Client: Which surface of the target does this antibody Fv cover?

Consultant: A patch of helices and adjoining loops on YdaS, the antitoxin of the Novosphingobium YdaST toxin-antitoxin system. All structures and binding effects here are a model's estimates, not measurements.

Client: The target sequence is MRMDHQTIITDLGGIRALARKLGHNSHTTVQAWFDRNRIPLDRWEEVLGAAKNEGSALSVSDLLPQELRDAAA

The starting binder is VH: EVQLVQSGPEVKKPGASIKVSCRASGYTFTSFDITWVRQAPGQGLEWMGWIVPSNGATNSAQKFQGRVTMTTDTSTSTAYMEVRSLRSDDTAVYYCARDNSGYYLPSGIDYWGQGTLVTVSS VL: DIVMTQSPLSLPVTLGQPASISCRSSRGLGSPSSTNYLNWFQQRPGQSPRRLIHNASNRDSGVPDRFSGSGSRTDFTLKISRVEAEDVGVYYCMQFEDPPYTFGQGTKVEIK

Co-folded model of the target and the binder:
Amino acid sequence: MRMDHQTIITDLGGIRALARKLGHNSHTTVQAWFDRNRIPLDRWEEVLGAAKNEGSALSVSDLLPQELRDAAA
Amino acid sequence: EVQLVQSGPEVKKPGASIKVSCRASGYTFTSFDITWVRQAPGQGLEWMGWIVPSNGATNSAQKFQGRVTMTTDTSTSTAYMEVRSLRSDDTAVYYCARDNSGYYLPSGIDYWGQGTLVTVSS
Amino acid sequence: DIVMTQSPLSLPVTLGQPASISCRSSRGLGSPSSTNYLNWFQQRPGQSPRRLIHNASNRDSGVPDRFSGSGSRTDFTLKISRVEAEDVGVYYCMQFEDPPYTFGQGTKVEIK
């Protein structure tokens, strides 16, 4: 089941909390992901890592937007 | 082909407002952001902010917060940027640009409008 | 804010000779698993900026192969292997890692 990325960020504690879990110097990068409702693909590994460290079941399939699945066809 | 066509040059007095339009074509307007950048005469490029057409979210550089409003009209694929309380040091060419930084394989700013010269003089 | 520092700011070049422009960021761009979030733009006199290079090293479609980008993290370079008259203009790097997005000061390339 696909979740929108704003919901994923909220579920990981919100913008500032996720930024801290990722080791970012400030919240502004995660704020941009939230505002755009899109976490760039090359950031997924660090987000999944942070989720795993707090016991979340978040997976790659939760992050996949429909257009990425359609591009494989 | 991707095109961003901006409104024409304007002359304004200090204290007035200016609203620059940017009409996009050649792509799905709501799939990319619009970034605004300005360039004072003989100076470098200065990022002003972006707007996300799909949800209306904005991000502005600190120096512009409170004076700049960015909006879109998705039915006409047009972005707008308004600067209020104009001062002489707001004289610049104002650019809109398509911003691919929010895409899943981001590549930054890829296409620029032709620019809108705004001259603020008494 | 990430500060982008270009050098040189003025670059007079003989036609047919190489040119090299440096861009340094105050913080690393990209994650360990990601590409560098840096664009290079060319602004010819009287024109809008045009993107030459995206993500540090990827030449845009229609950009001559004498232009190349390299570097990573904090140190980036734009090279022109053989400068032509049409290459006159100002070149800017820009980071899009973290808002506010910031540009280098620009490097003015001119034929001497």

Consultant: Numbering is sequential along each chain. H: and L: mark the binder's heavy and light chains; unprefixed residues are the target's.

Client: Say we put asparagine in place of L:Ser31, which grazes Asp42 and Arg43. Gain, loss, or no real change?

Consultant: No real predicted change. Asparagine hydrogen-bonds to the Asp42 backbone, apparently adding little. The start remains the running best.

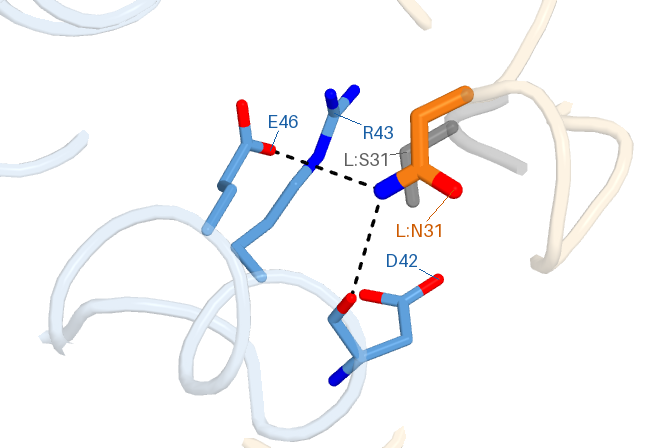
Asparagine replacing L:Ser31 near Asp42, Arg43 and Glu46, with the old side chain gray, the new orange and target residues blue. Here and below, any dashes link polar atoms that lie close in one sampled model; some don't hold up in repeat predictions, and the text doesn't count them.

Client: H:Trp50 rests against Ala32 and Arg36, and H:Asn55 hydrogen-bonds to the Asp35 backbone. Do histidine and arginine in their respective places weaken or strengthen the grip?

Consultant: They greatly weaken the predicted grip, leaving no reliable binding arrangement. A smaller ring or a positive charge near Arg36 could be responsible.

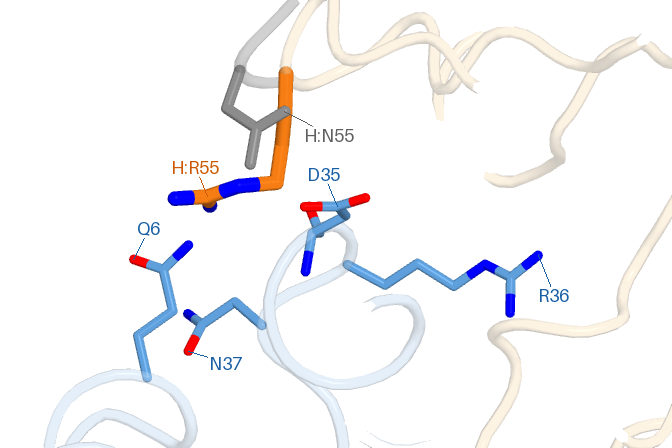
Arginine replacing H:Asn55, with Asp35, Arg36 and Asn37.

Client: Any penalty from lysine in place of L:Pro99, which touches Thr28 and Ala32?

Consultant: Yes, a predicted penalty, with placement uncertain. Proline probably shapes the loop and fits those small residues as a long, charged chain cannot.

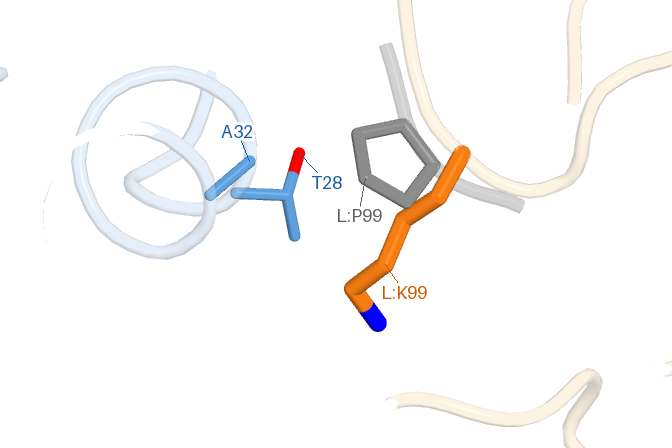
Lysine replacing L:Pro99, with Thr28 and Ala32.

Client: Tell me if binding is compromised by lysine in place of H:Asn55, the Asp35 partner, plus methionine in place of L:Tyr37, which hydrogen-bonds to Asp42.

Consultant: Yes, predicted binding is compromised, and no trustworthy complex emerges. Methionine cannot reproduce the hydroxyl's bond, though lysine may share the blame.

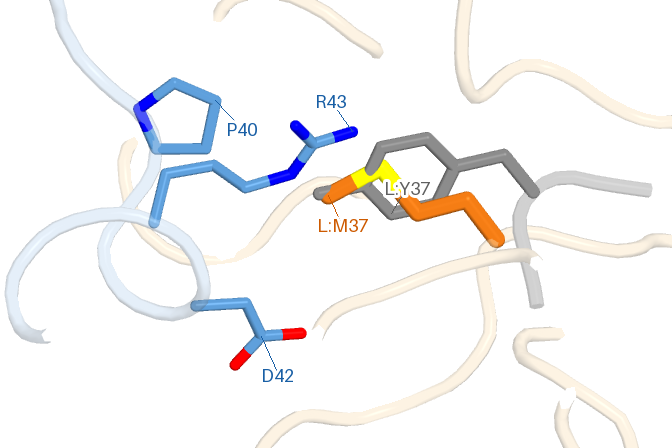
Methionine replacing L:Tyr37, with Pro40, Asp42 and Arg43.

Client: H:Ser101 brushes Arg36, and the H:Gly102 backbone bonds to Arg38. True or false: tryptophan and alanine in their respective places cost binding.

Consultant: False; the predicted gain is large, and this candidate becomes the running best. Tryptophan lies against Arg36, Arg38 and Pro40 and bonds to the Arg38 backbone, while alanine makes no lasting contact. H:Tyr103 takes over the Leu41 backbone bond from H:Tyr104 and reaches Trp44 and Pro65. Added buried surface plausibly helps, but neither substitution is isolated.

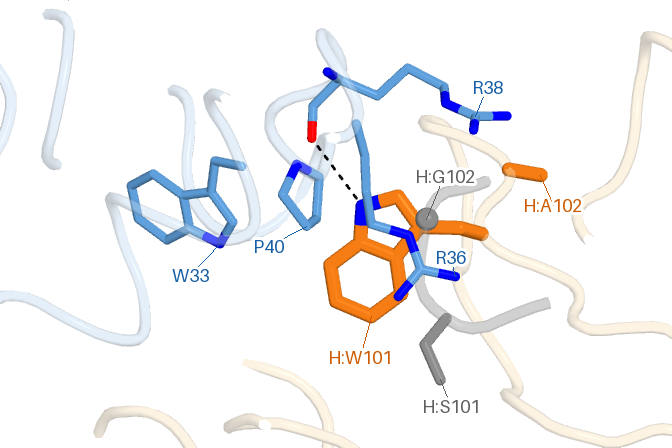
Tryptophan and alanine replacing H:Ser101 and H:Gly102, with Trp33, Arg36, Arg38 and Pro40.

Client: H:Asp33 now forms salt bridges with Arg36 and Arg38; L:Asp98 hydrogen-bonds to Thr28 and Thr29. With tryptophan and serine in their respective places, is the binder less sticky?

Consultant: Yes, far less sticky in the prediction, with no dependable placement. Losing either carboxylate could undo a polar anchor.

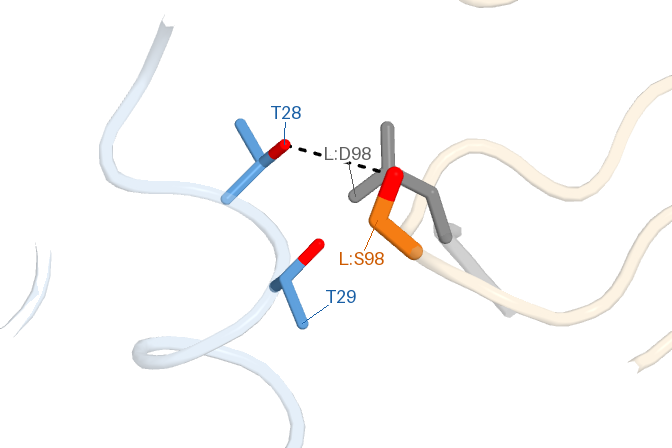
Serine replacing L:Asp98, with Thr28 and Thr29.

Client: Say we put tyrosine in place of that H:Asp33, and methionine in place of H:Tyr103, which contacts Leu41, Trp44, Pro65 and Leu68. Gain or loss?

Consultant: A large predicted loss, with the complex unresolved. Both candidates lacking H:Asp33 suffer, suggesting that the arginines need its charge, although each carries a second substitution.

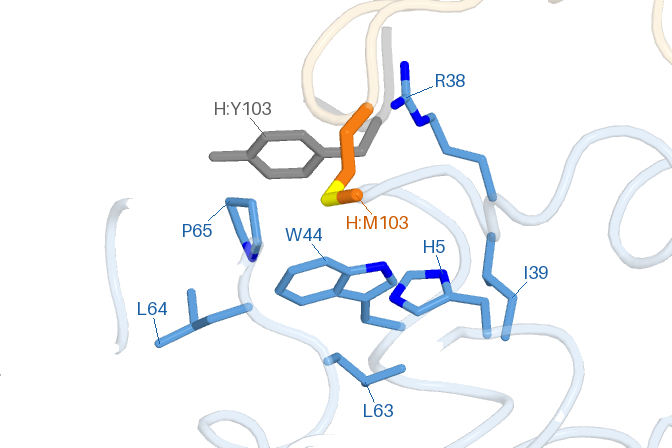
Methionine replacing H:Tyr103, with Arg38, Trp44 and Pro65.

Client: Does the grip weaken or strengthen with tryptophan in place of H:Tyr104, which skims Leu41, and isoleucine in place of L:Tyr101, which hydrogen-bonds to Arg36?

Consultant: Neither; the predicted grip is essentially unchanged, so the running best stands. Tryptophan remains marginal, isoleucine loses the bond, and L:Pro99 gains contact with Thr28. That bond seems dispensable here.

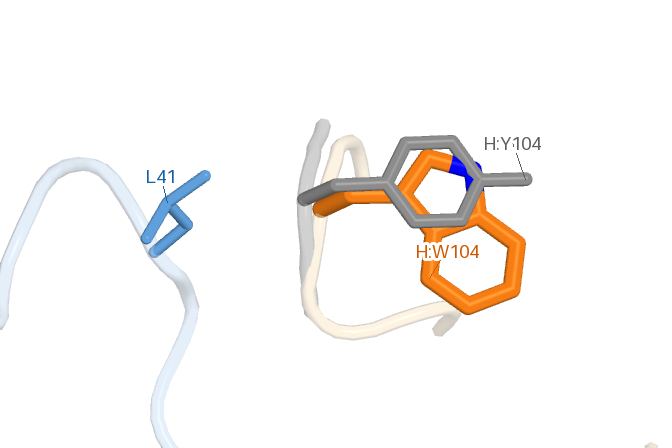
Tryptophan replacing H:Tyr104, with Leu41.

Client: Any penalty from asparagine in place of L:Ser31 now that the serine lightly touches Arg43 and Glu46?

Consultant: None predicted, and no bonus either. Asparagine touches them just as lightly, so the position looks peripheral. Serine stays.

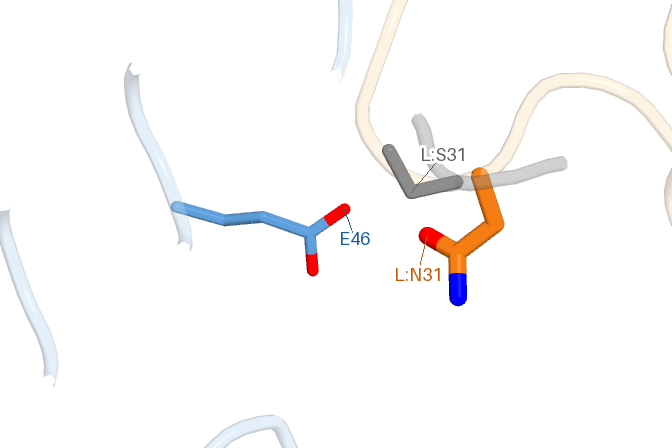
Asparagine replacing L:Ser31, with Glu46.

Client: Tell me if tyrosine in place of H:Trp50, against Ala32 and Arg36, compromises binding.

Consultant: It doesn't; predicted binding strengthens greatly, giving a new running best. Tyrosine lies against Asp35 and Arg36 and hydrogen-bonds to Asp35, while H:Trp101 adds a bond from its backbone to Arg38. The six-membered ring may simply fit better.

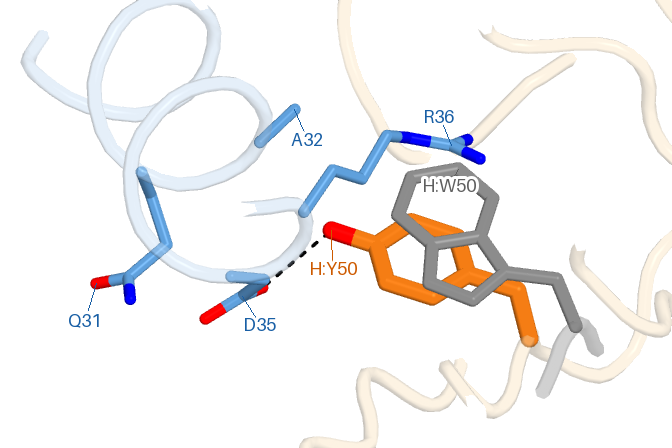
Tyrosine replacing H:Trp50, with Ala32, Asp35 and Arg36.

Client: True or false: binding suffers with phenylalanine in place of that H:Tyr50 and arginine in place of L:Tyr37, the hydrogen-bond partners of Asp35 and Asp42.

Consultant: False; predicted binding improves, and both enter the running best. Phenylalanine contacts Ala32, Asp35 and Arg36, while H:Asn59 now bonds to Asp35, so the hydroxyl seems unnecessary. Arginine meets Pro40 and forms a salt bridge with Asp42, and H:Tyr103 reaches Met3. Either substitution could supply the gain.

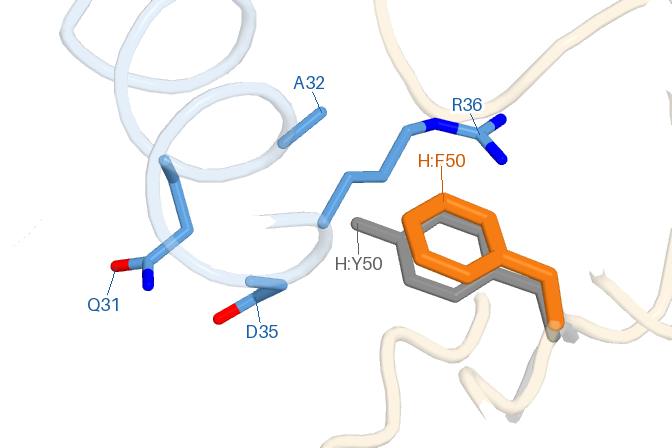
Phenylalanine replacing H:Tyr50, with Ala32, Asp35 and Arg36.

Client: With aspartate in place of H:Val52, which leans on Arg36, is the binder less sticky?

Consultant: Yes, much less sticky by prediction, with no convincing arrangement. Despite arginine's positive charge, this spot probably needs nonpolar contact, and nearby Asp35 may repel another acid.

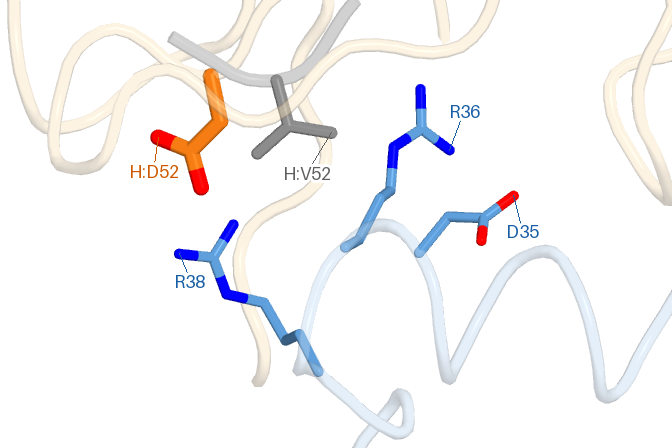
Aspartate replacing H:Val52, with Asp35, Arg36 and Arg38.

Client: Say we put threonine in place of H:Trp101, which spans Arg36, Arg38 and Pro40, and phenylalanine in place of H:Tyr104, which grazes Leu41. Gain or loss?

Consultant: A predicted loss. Threonine touches Arg36 and bonds to Arg38 but lacks the broad contact with Arg38 and Pro40, the likely cost. Phenylalanine stays marginal. H:Tyr103 also loses Met3, and L:Arg37 loses Pro40.

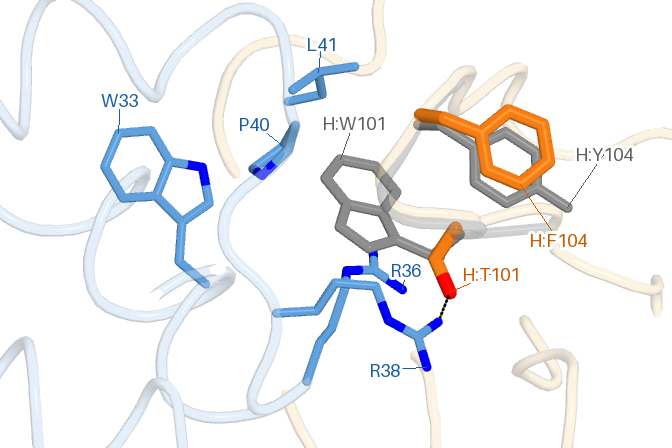
Threonine and phenylalanine replacing H:Trp101 and H:Tyr104, with Arg36, Arg38, Pro40 and Leu41.

Client: Does histidine in place of L:Arg37, which contacts Pro40 and pairs with Asp42, weaken or strengthen the grip?

Consultant: It weakens the predicted grip. Histidine, shorter and mostly neutral, scarcely reaches Asp42. The heavy-chain loop also gains contacts with His5 and Trp33 but loses bonds to the Arg38 and Leu41 backbones. Arginine's reach and charge seem to steady the interface.

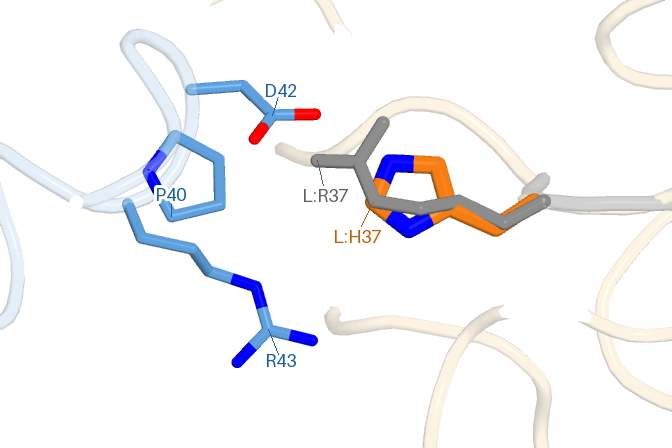
Histidine replacing L:Arg37, with Pro40, Asp42 and Arg43.

Client: Any penalty from threonine in place of that same L:Arg37, plus glycine in place of L:Ser31, which skims Glu46?

Consultant: Yes, a predicted penalty. Threonine makes no stable contact, glycine only brushes Arg43, and the heavy-chain contacts shift as with histidine. That parallel points to the missing arginine.

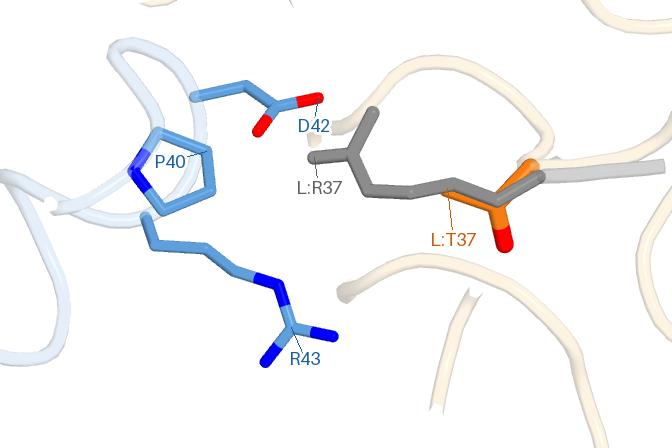
Threonine replacing L:Arg37, with Pro40, Asp42 and Arg43.

Client: Tell me if binding is compromised by glutamate in place of H:Trp101, across Arg36, Arg38 and Pro40, with valine in place of H:Pro106, against Pro40.

Consultant: Yes, predicted binding is compromised. Valine keeps its Pro40 contact. Glutamate retains Arg36 and a backbone bond to Arg38 but forms no salt bridge, and the same Met3 and Pro40 contacts vanish as with threonine there. Charge seems a poor replacement for the ring.

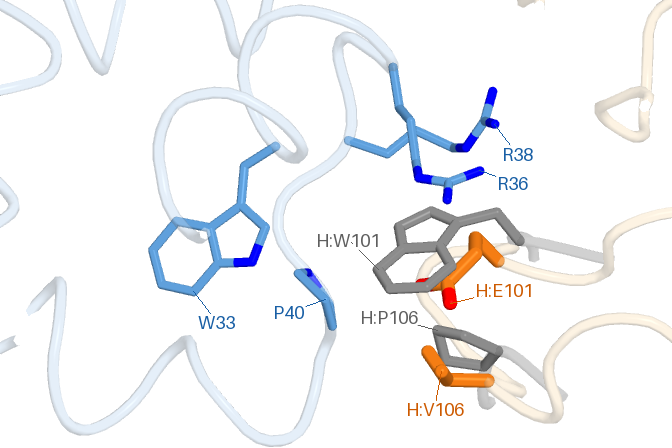
Glutamate and valine replacing H:Trp101 and H:Pro106, with Arg36, Arg38 and Pro40.

Client: True or false: threonine in place of H:Asn59, which hydrogen-bonds to Asp35, costs binding.

Consultant: True, in the prediction. Threonine keeps that bond, but H:Phe50 loses Asp35 and H:Tyr103 loses Met3. Its branched shape may disturb neighboring packing, though the contacts leave the cause unclear.

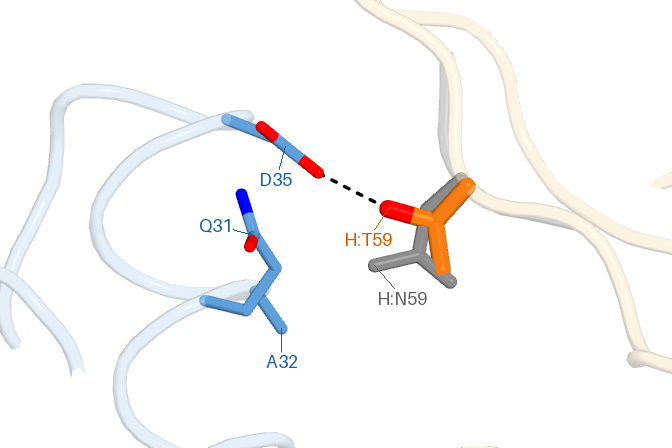
Threonine replacing H:Asn59, with Gln31, Ala32 and Asp35.

Client: Which design is best overall?

Consultant: The one carrying H:Phe50, H:Trp101, H:Ala102 and L:Arg37, with a confidently modelled interface and far better predicted binding than the start: VH: EVQLVQSGPEVKKPGASIKVSCRASGYTFTSFDITWVRQAPGQGLEWMGFIVPSNGATNSAQKFQGRVTMTTDTSTSTAYMEVRSLRSDDTAVYYCARDNWAYYLPSGIDYWGQGTLVTVSS VL: DIVMTQSPLSLPVTLGQPASISCRSSRGLGSPSSTNRLNWFQQRPGQSPRRLIHNASNRDSGVPDRFSGSGSRTDFTLKISRVEAEDVGVYYCMQFEDPPYTFGQGTKVEIK

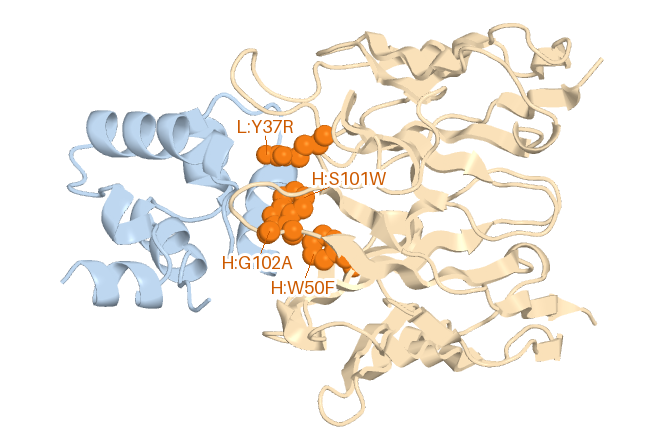
The final complex, with the target pale blue, the binder pale orange and side chains that differ from the start as orange spheres.

Client: What does this target want from a binder?

Consultant: The predictions favor surrounding Arg36 and Arg38 with both acids and packing surface: aspartates at H:33 and H:99, phenylalanine or tyrosine at H:50, valine at H:52 and tryptophan at H:101. H:Tyr103 extends the interface toward Leu41, Trp44 and Pro65. Asp35 suits asparagines at H:55 and H:59, Asp42 a long, positive side chain at L:37, and the Thr28 region L:Asp98 and L:Pro99. L:31 and H:104 look more tolerant.

They disfavor an acid at H:52, lysine at L:99, threonine at H:59 and shorter side chains at L:37. Judging only from paired substitutions, also avoid aromatics at H:33, positive charge at H:55 and losing the ring at H:101.